Mutations in a nanobody directed at a cupin domain-containing protein

A loop methionine stood out at this site on a cupin domain-containing protein from Flavobacteriaceae, with side chains from both CDR2 and CDR3 of the starting nanobody gathered around it. All structures were modeled, and every binding effect is a prediction drawn from them rather than a measurement.

Target sequence: MKNFFHTIPFLVFCIISCTTVSAQQDQMDKNMPIIKVVSAIDIAEKVDGKLMRSSTLDVTYGPGGGAVPHRHPGAVYGYVLEGALEFKVEGKPLQTLRAGDAFYEPTMILHEIGRNLSDTSKVRFIAVIVHPRDAKQLVIPENTDKTED

Starting nanobody: QVQLVESGGGLVQPGGSLRLSCAASGFTFSDYAYAWFRQAPGKEREGVSWLIILVGRTTYVDSVKDRFTISRHNANNTVYLQMNMLKPEDTAIYYCAASKELSFSRSLEEYDYWGQGTQVTVSS

Predicted structure:
Amino acid sequence: MKNFFHTIPFLVFCIISCTTVSAQQDQMDKNMPIIKVVSAIDIAEKVDGKLMRSSTLDVTYGPGGGAVPHRHPGAVYGYVLEGALEFKVEGKPLQTLRAGDAFYEPTMILHEIGRNLSDTSKVRFIAVIVHPRDAKQLVIPENTDKTED
Amino acid sequence: QVQLVESGGGLVQPGGSLRLSCAASGFTFSDYAYAWFRQAPGKEREGVSWLIILVGRTTYVDSVKDRFTISRHNANNTVYLQMNMLKPEDTAIYYCAASKELSFSRSLEEYDYWGQGTQVTVSS
Repeated sequence: MKNFFHTIPFLVFCIISCTTVSAQQDQMDKNMPIIKVVSAIDIAEKVDGKLMRSSTLDVTYGPGGGAVPHRHPGAVYGYVLEGALEFKVEGKPLQTLRAGDAFYEPTMILHEIGRNLSDTSKVRFIAVIVHPRDAKQLVIPENTDKTED
Repeated sequence: QVQLVESGGGLVQPGGSLRLSCAASGFTFSDYAYAWFRQAPGKEREGVSWLIILVGRTTYVDSVKDRFTISRHNANNTVYLQMNMLKPEDTAIYYCAASKELSFSRSLEEYDYWGQGTQVTVSS
């Protein structure tokens, strides 16, 4: 008979509250996507009489994040991998795109809205850009900082 | 064999200017994020300025805004840091760093490539 030692697993509770979270400030501007260039392949055939390159970007917007209005020097073919993306190019209605949805941006069209729908999770998508080989930038902000010397 | 080589450091009086260079070789120059970090004696290495060439974006820590300008010259694969109105607290070893992840990151672990550093000393 006896029993009430409720061996309180007291430590579990205290330890959780004392865990230091590494406060990494990885991204200082939520209007700057995280981008990885996962491939870039010269296209053997000319497209519209030009030597072209296909660049594949893996793009993440963090929670509440997105991109400033911008253009691309070539056609963009996109595919959403996870999360939900608010997407608008000029002349087209606003869309909500989710994992498995594709999108398209004509060469040099204004990408007016690229915004993560979530304030708590990321959105990630692949963007394939088919552009001239001599393009200086693949993302051209509508209001650009001057970076060339 | 990716390499970053800094140059342009030296001794300068308060209020003076220096231009640092970071020559990049062994990779596609525009496909990387570039950053300048600095480390003062007895302090942790800290970010100063960032450049993403593919998207034409830059940013700065507040303490150097309006005094420092990051730029690049694609034809010679070089990133620059123009430092104006230098103060004694800008004294540090300045490092160029590069990452395949194109973001503005303060985390040292994000950067795969580092230069050797160049000393900047601001003293009367």

Numbering runs sequentially along each chain, without an antibody scheme. The methionine, target Met32, lay against binder Ile52, Val55, Arg57 and Phe104. Binder Leu54 and Leu102 paired with the target's backbone, while framework residues met its acidic C-terminal tail. Each design was made from the best sequence so far, called the parent sequence.

The predicted effect of L54V, G56S, L102I and S103V on binding was strongly detrimental. In the parent sequence, Leu54 formed backbone hydrogen bonds with target Leu138 and Val139, as Leu102 did with target Ile35, while Gly56 and Ser103 only grazed the surface. The variant had no reliable pose, and no single mutation could be blamed.

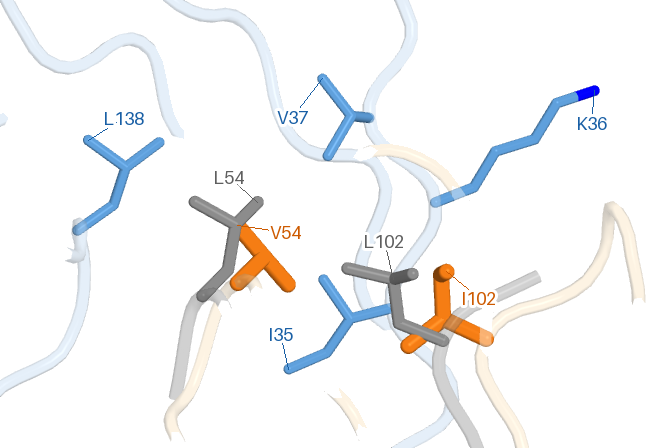
L102I and L54V are shown with old side chains in gray, new ones in orange, and target Ile35, Lys36, Val37 and Leu138 in blue. Here and below, any dashes link polar atoms that lie close in one sampled model; the discussion ignores those that don't recur across predictions.

Judged against the parent sequence, L102W conferred greatly diminished predicted binding. The leucine had rested against Ile35 on a target strand, and with tryptophan the binder could not be placed confidently. The indole may have been too bulky to let the backbones pair.

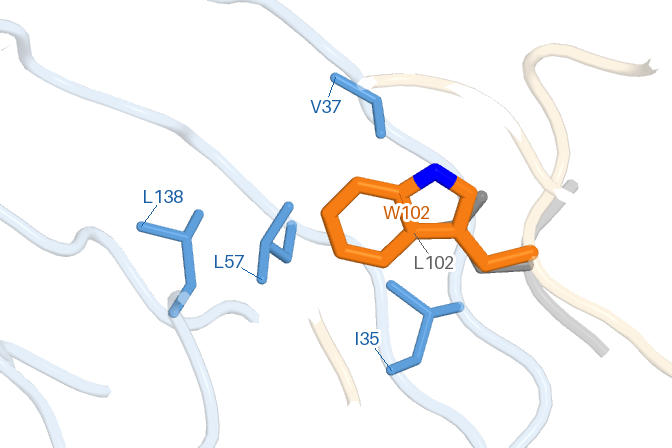
L102W is shown with target Ile35, Val37, Leu57 and Leu138.

D31N versus the parent sequence was roughly a tie in predicted binding, and the mutation was not kept. Both aspartate and asparagine at this CDR1 position lay against target Val37, a nonpolar neighbor presumably indifferent to the lost charge. Elsewhere, binder Val55 lost contact with target Met32.

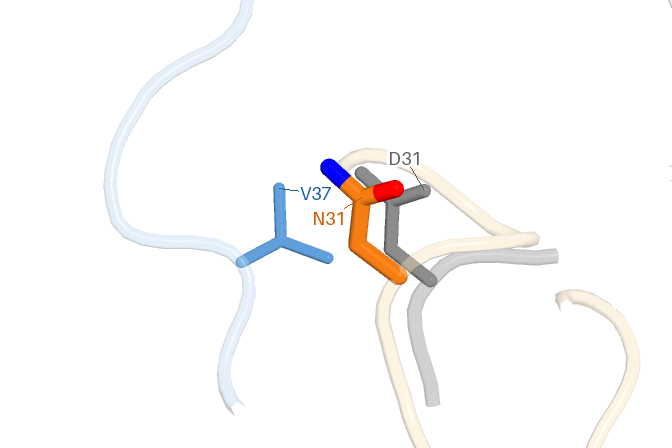
D31N is shown with target Val37.

The computed effect of the CDR3 mutations E101G, S103H, F104W and S107R on binding was highly unfavorable. Binder Glu101 had lain along target Ile34 and Lys36, and Phe104 against Met32, whereas both serines made only marginal contact. No dependable pose emerged. Removing one packed side chain and enlarging another could have contributed, but neither change was isolated.

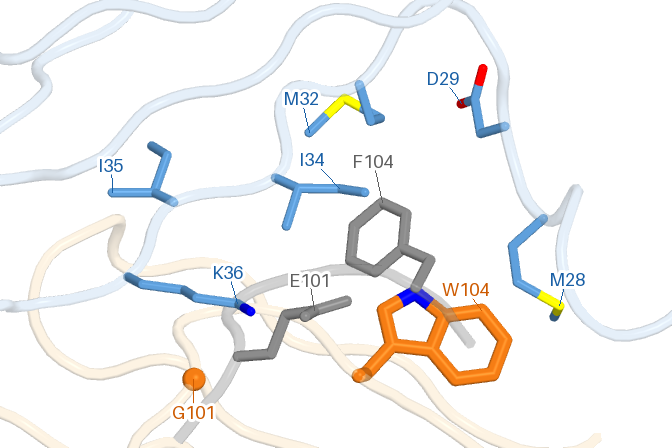
F104W and E101G are shown with target Met28, Met32, Ile34 and Lys36.

Relative to the parent sequence, G56E was predicted to confer much weaker binding. The CDR2 glycine had sat at the edge of contact with target Gln137, Val139, Thr144, Asp145 and Thr147. The variant's placement was uncertain, but glutamate plausibly crowded this space or was repelled by the acidic tail.

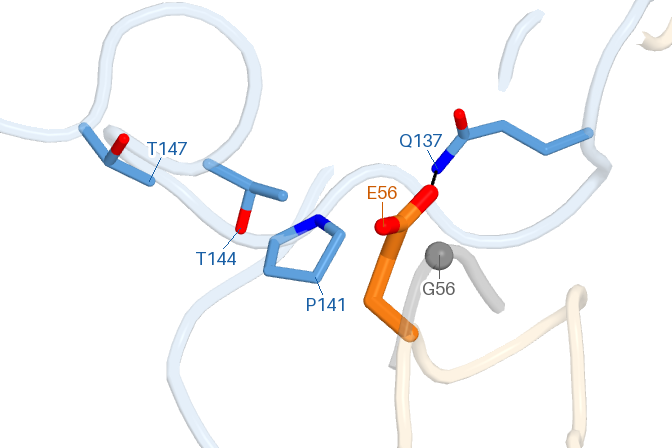
G56E is shown with target Gln137, Pro141, Thr144 and Thr147.

For L51F, G56S, S103T and S105R, the predicted binding advantage went to the parent sequence by a wide margin. Binder Leu51 had packed against target Thr147, Gly56 and Ser103 had made glancing contacts, and Ser105 had no consistent partner. Extra bulk in CDR2 may have obstructed the tail, although without a trustworthy pose or separate mutations the cause remained open.

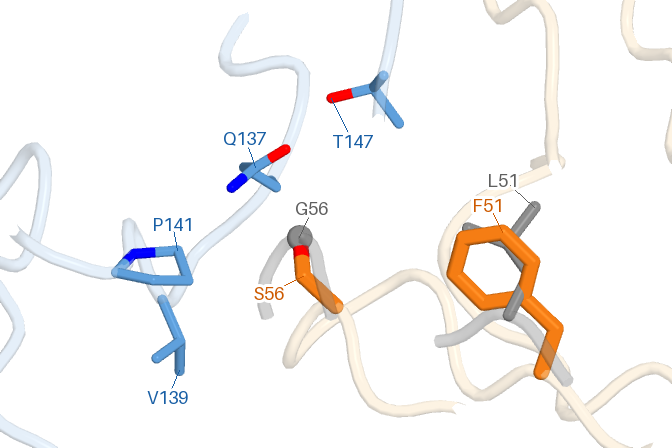
G56S and L51F are shown with target Gln137, Val139, Pro141 and Thr147.

The modeled effect of L54A on binding was severely detrimental. The CDR2 leucine had nestled against target Leu138, and the alanine variant had no well-defined pose. Because alanine can form the same backbone hydrogen bonds, the loss suggested that the larger hydrophobic side chain helped hold that pairing in place.

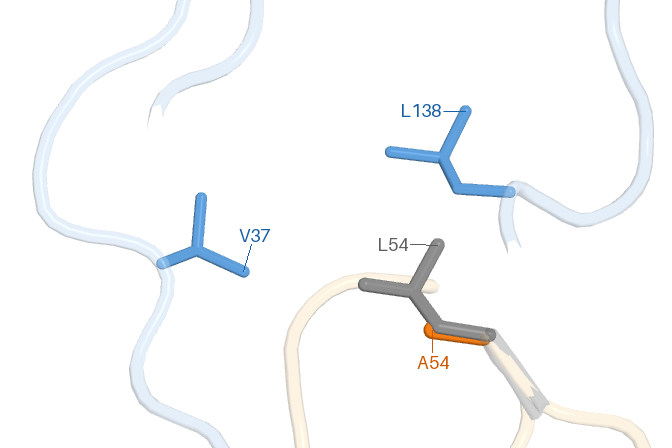
L54A, laid onto the parent's pose, is shown with target Val37 and Leu138.

Compared with the parent sequence, V55K conferred sharply reduced predicted binding. The CDR2 valine had bridged target Met32 and Val139, which lie far apart in sequence. No convincing complex was obtained with lysine, whose long, charged side chain probably suited this nonpolar patch poorly.

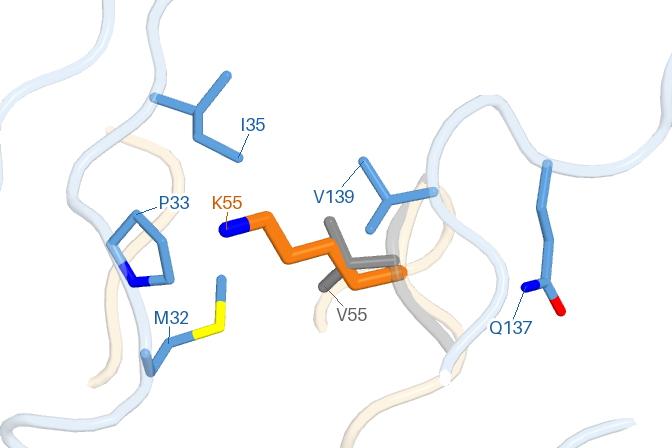
V55K, laid onto the parent's pose, is shown with target Met32, Pro33, Ile35 and Val139.

Between L54F and the parent sequence, the advantage in expected binding lay with the parent, though the loss was smaller than with alanine. The pose was too uncertain to tell whether phenylalanine kept leucine's contact with target Leu138. Hydrophobic bulk apparently counted for something, but leucine's size and shape seemed to fit best.

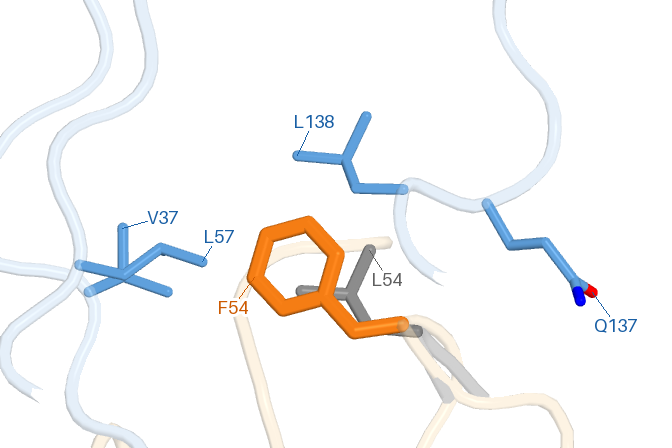
L54F is shown with target Val37, Leu57, Gln137 and Leu138.

The effect of L102A on predicted binding was very damaging. Alanine removed most of the side chain that had covered target Ile35, and the binder's position became unresolved. Taken with the tryptophan result, this pointed to a need for a medium-sized hydrophobic residue.

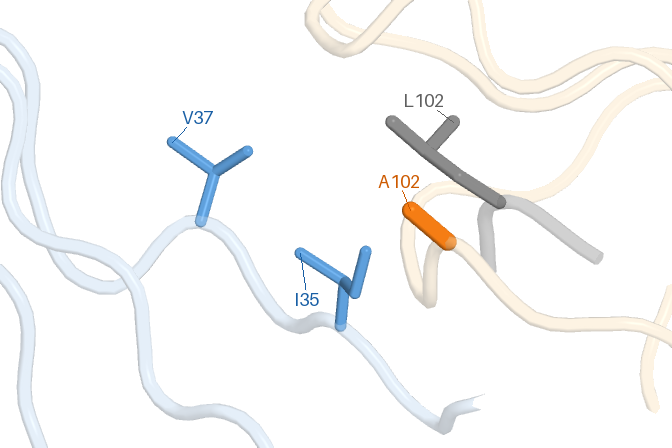
L102A is shown with target Ile35 and Val37.

Judged against the parent sequence, D31N, S103G, S107N and L108P conferred improved predicted binding, and all four were carried forward. In CDR3, Asn107 packed against target Asp26, which serine had only brushed. Gly103 exchanged a faint contact with target Ile34 for equally faint ones with Met32 and Pro33, and position 108 had no persistent partner before or after. Binder Asn31 stayed on target Val37. Since D31N alone had been about neutral, the gain probably arose in CDR3, through the new contact or a loop reshaped by glycine and proline.

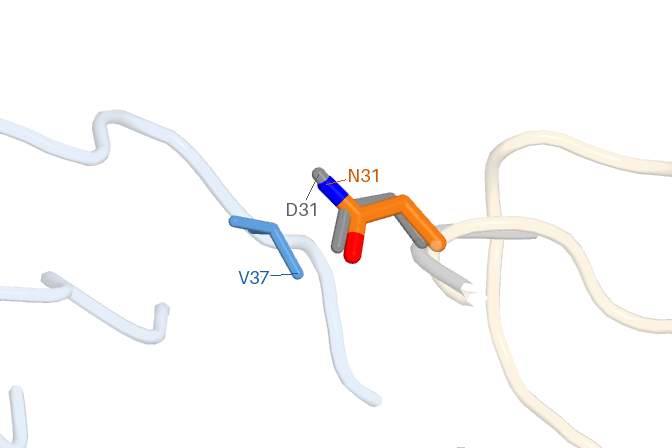
D31N is shown with target Val37 in the design with four mutations.

E110K versus the new parent sequence gave the predicted binding advantage to the variant, which became the parent in turn. Neither residue at this CDR3 position touched the target consistently, so contacts did not explain the gain. A more positive binder might have complemented the site's acidic residues from a distance.

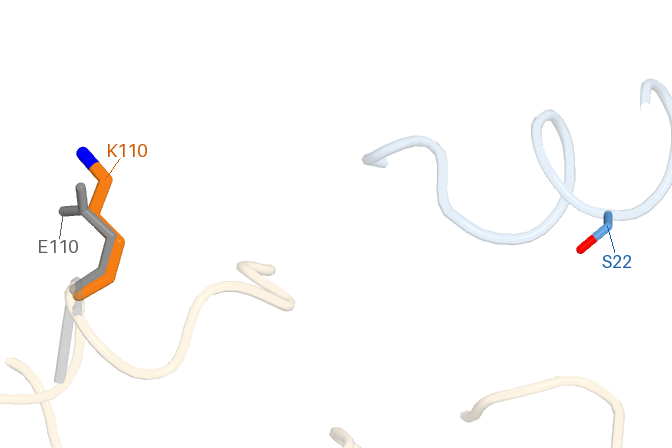
E110K is shown with target Ser22.

The predicted effect of T58G on binding was strongly detrimental. In the parent sequence, Thr58 of CDR2 hydrogen-bonded to target Asp145 through both backbone and side chain, whereas glycine merely skimmed Thr147. Binder Arg72 gained a salt bridge to target Asp145 and a hydrogen bond to the Thr147 backbone. These apparently could not offset the lost threonine bonds and a more flexible loop.

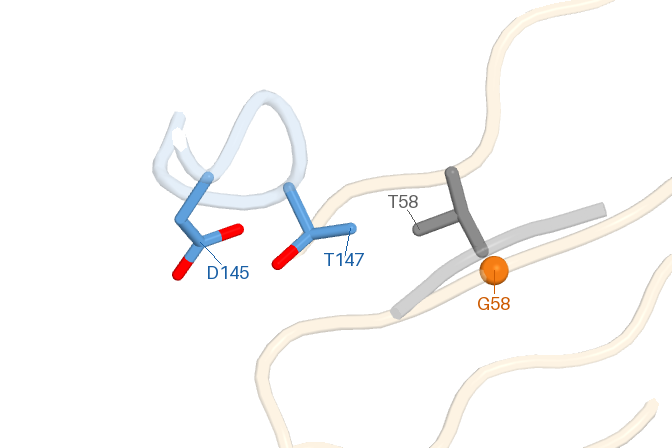
T58G is shown with target Asp145 and Thr147.

Set against the parent sequence, R57Y conferred far poorer computed binding. The CDR2 arginine had formed a salt bridge with target Asp29, hydrogen-bonded to the target's Asn31 backbone, and lain against Met32 and Pro141. Tyrosine packed only against Pro33. Binder Ile52 and Val55 also left Met32, and Thr58 lost its backbone bond to Asp145, although Arg72 and Arg106 gained contacts with target Lys136 and Gln25, respectively. Arginine's charge and reach seemed to organize the surrounding interface.

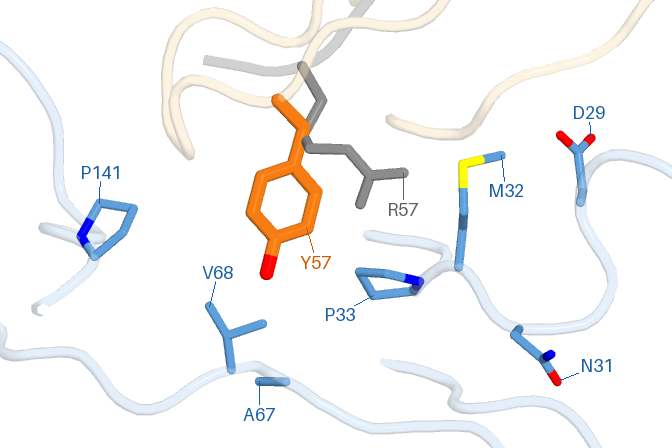
R57Y is shown with target Asp29, Asn31, Met32, Pro33 and Pro141.

For N31L, G56W, L102I and R106K, the comparison of predicted binding heavily favored the parent sequence. Binder Leu31 now packed against target Val37, Leu57 and Leu138, and Trp56 against Pro141 and Thr147, where their predecessors had made only light contact. Ile102 preserved the interactions with target Ile35, but Lys106 lost arginine's hydrogen bonds to the backbone of target Gln25 and Asp26 and its packing against Met28. The binder shifted: Leu51 left Thr147, Val55 picked up Pro33, and Leu54 traded its backbone bond and packing with Leu138 for packing against Ile35 and Val139. The added hydrophobic contact seemingly came at the cost of existing anchors, though no one mutation could be held responsible.

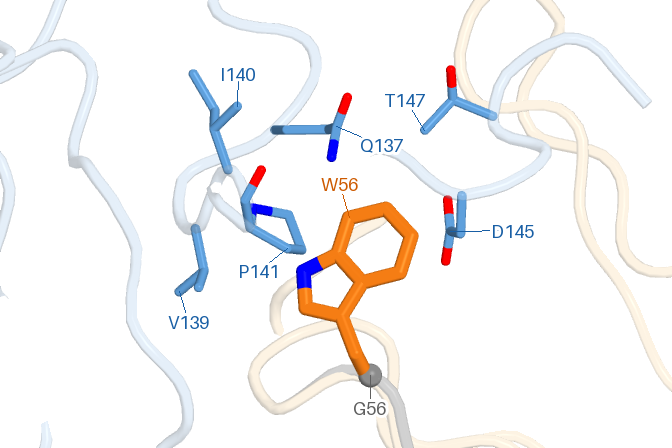
G56W, with the parent laid onto the new pose, is shown with target Gln137, Val139, Pro141, Asp145 and Thr147.

The best design overall carried D31N, S103G, S107N, L108P and E110K. Its interface was modeled with confidence, and its predicted binding was far better than that of the starting nanobody.

Final sequence: QVQLVESGGGLVQPGGSLRLSCAASGFTFSNYAYAWFRQAPGKEREGVSWLIILVGRTTYVDSVKDRFTISRHNANNTVYLQMNMLKPEDTAIYYCAASKELGFSRNPEKYDYWGQGTQVTVSS

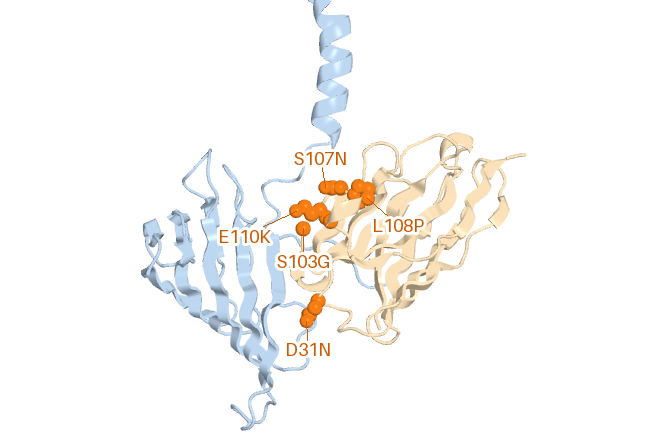
The final complex is shown with the target in pale blue, the binder in pale orange, and side chains that differ from the start as orange spheres.

The predictions favored leucines at binder positions 54 and 102, combining backbone pairing with packing against target Leu138 and Ile35. They also favored nonpolar side chains around target Met32, supplied by Ile52, Val55 and Phe104, of which only Val55 was tested alone. In CDR2, the preferred residues were glycine at 56, arginine at 57 facing target Asp29, and hydrogen-bonding threonine at 58 facing Asp145. Binder Arg106 held the target's Gln25 and Asp26 backbone, and the unvaried framework residues Arg19, Ser71, Arg72 and Tyr80 held the acidic tail. The changes to avoid, on these predictions, were resizing either leucine, placing lysine at 55 or glutamate at 56, and stripping the polar contacts from 57 or 58. The favored route to improvement left those anchors intact and adjusted CDR3 positions that had little or no direct contact.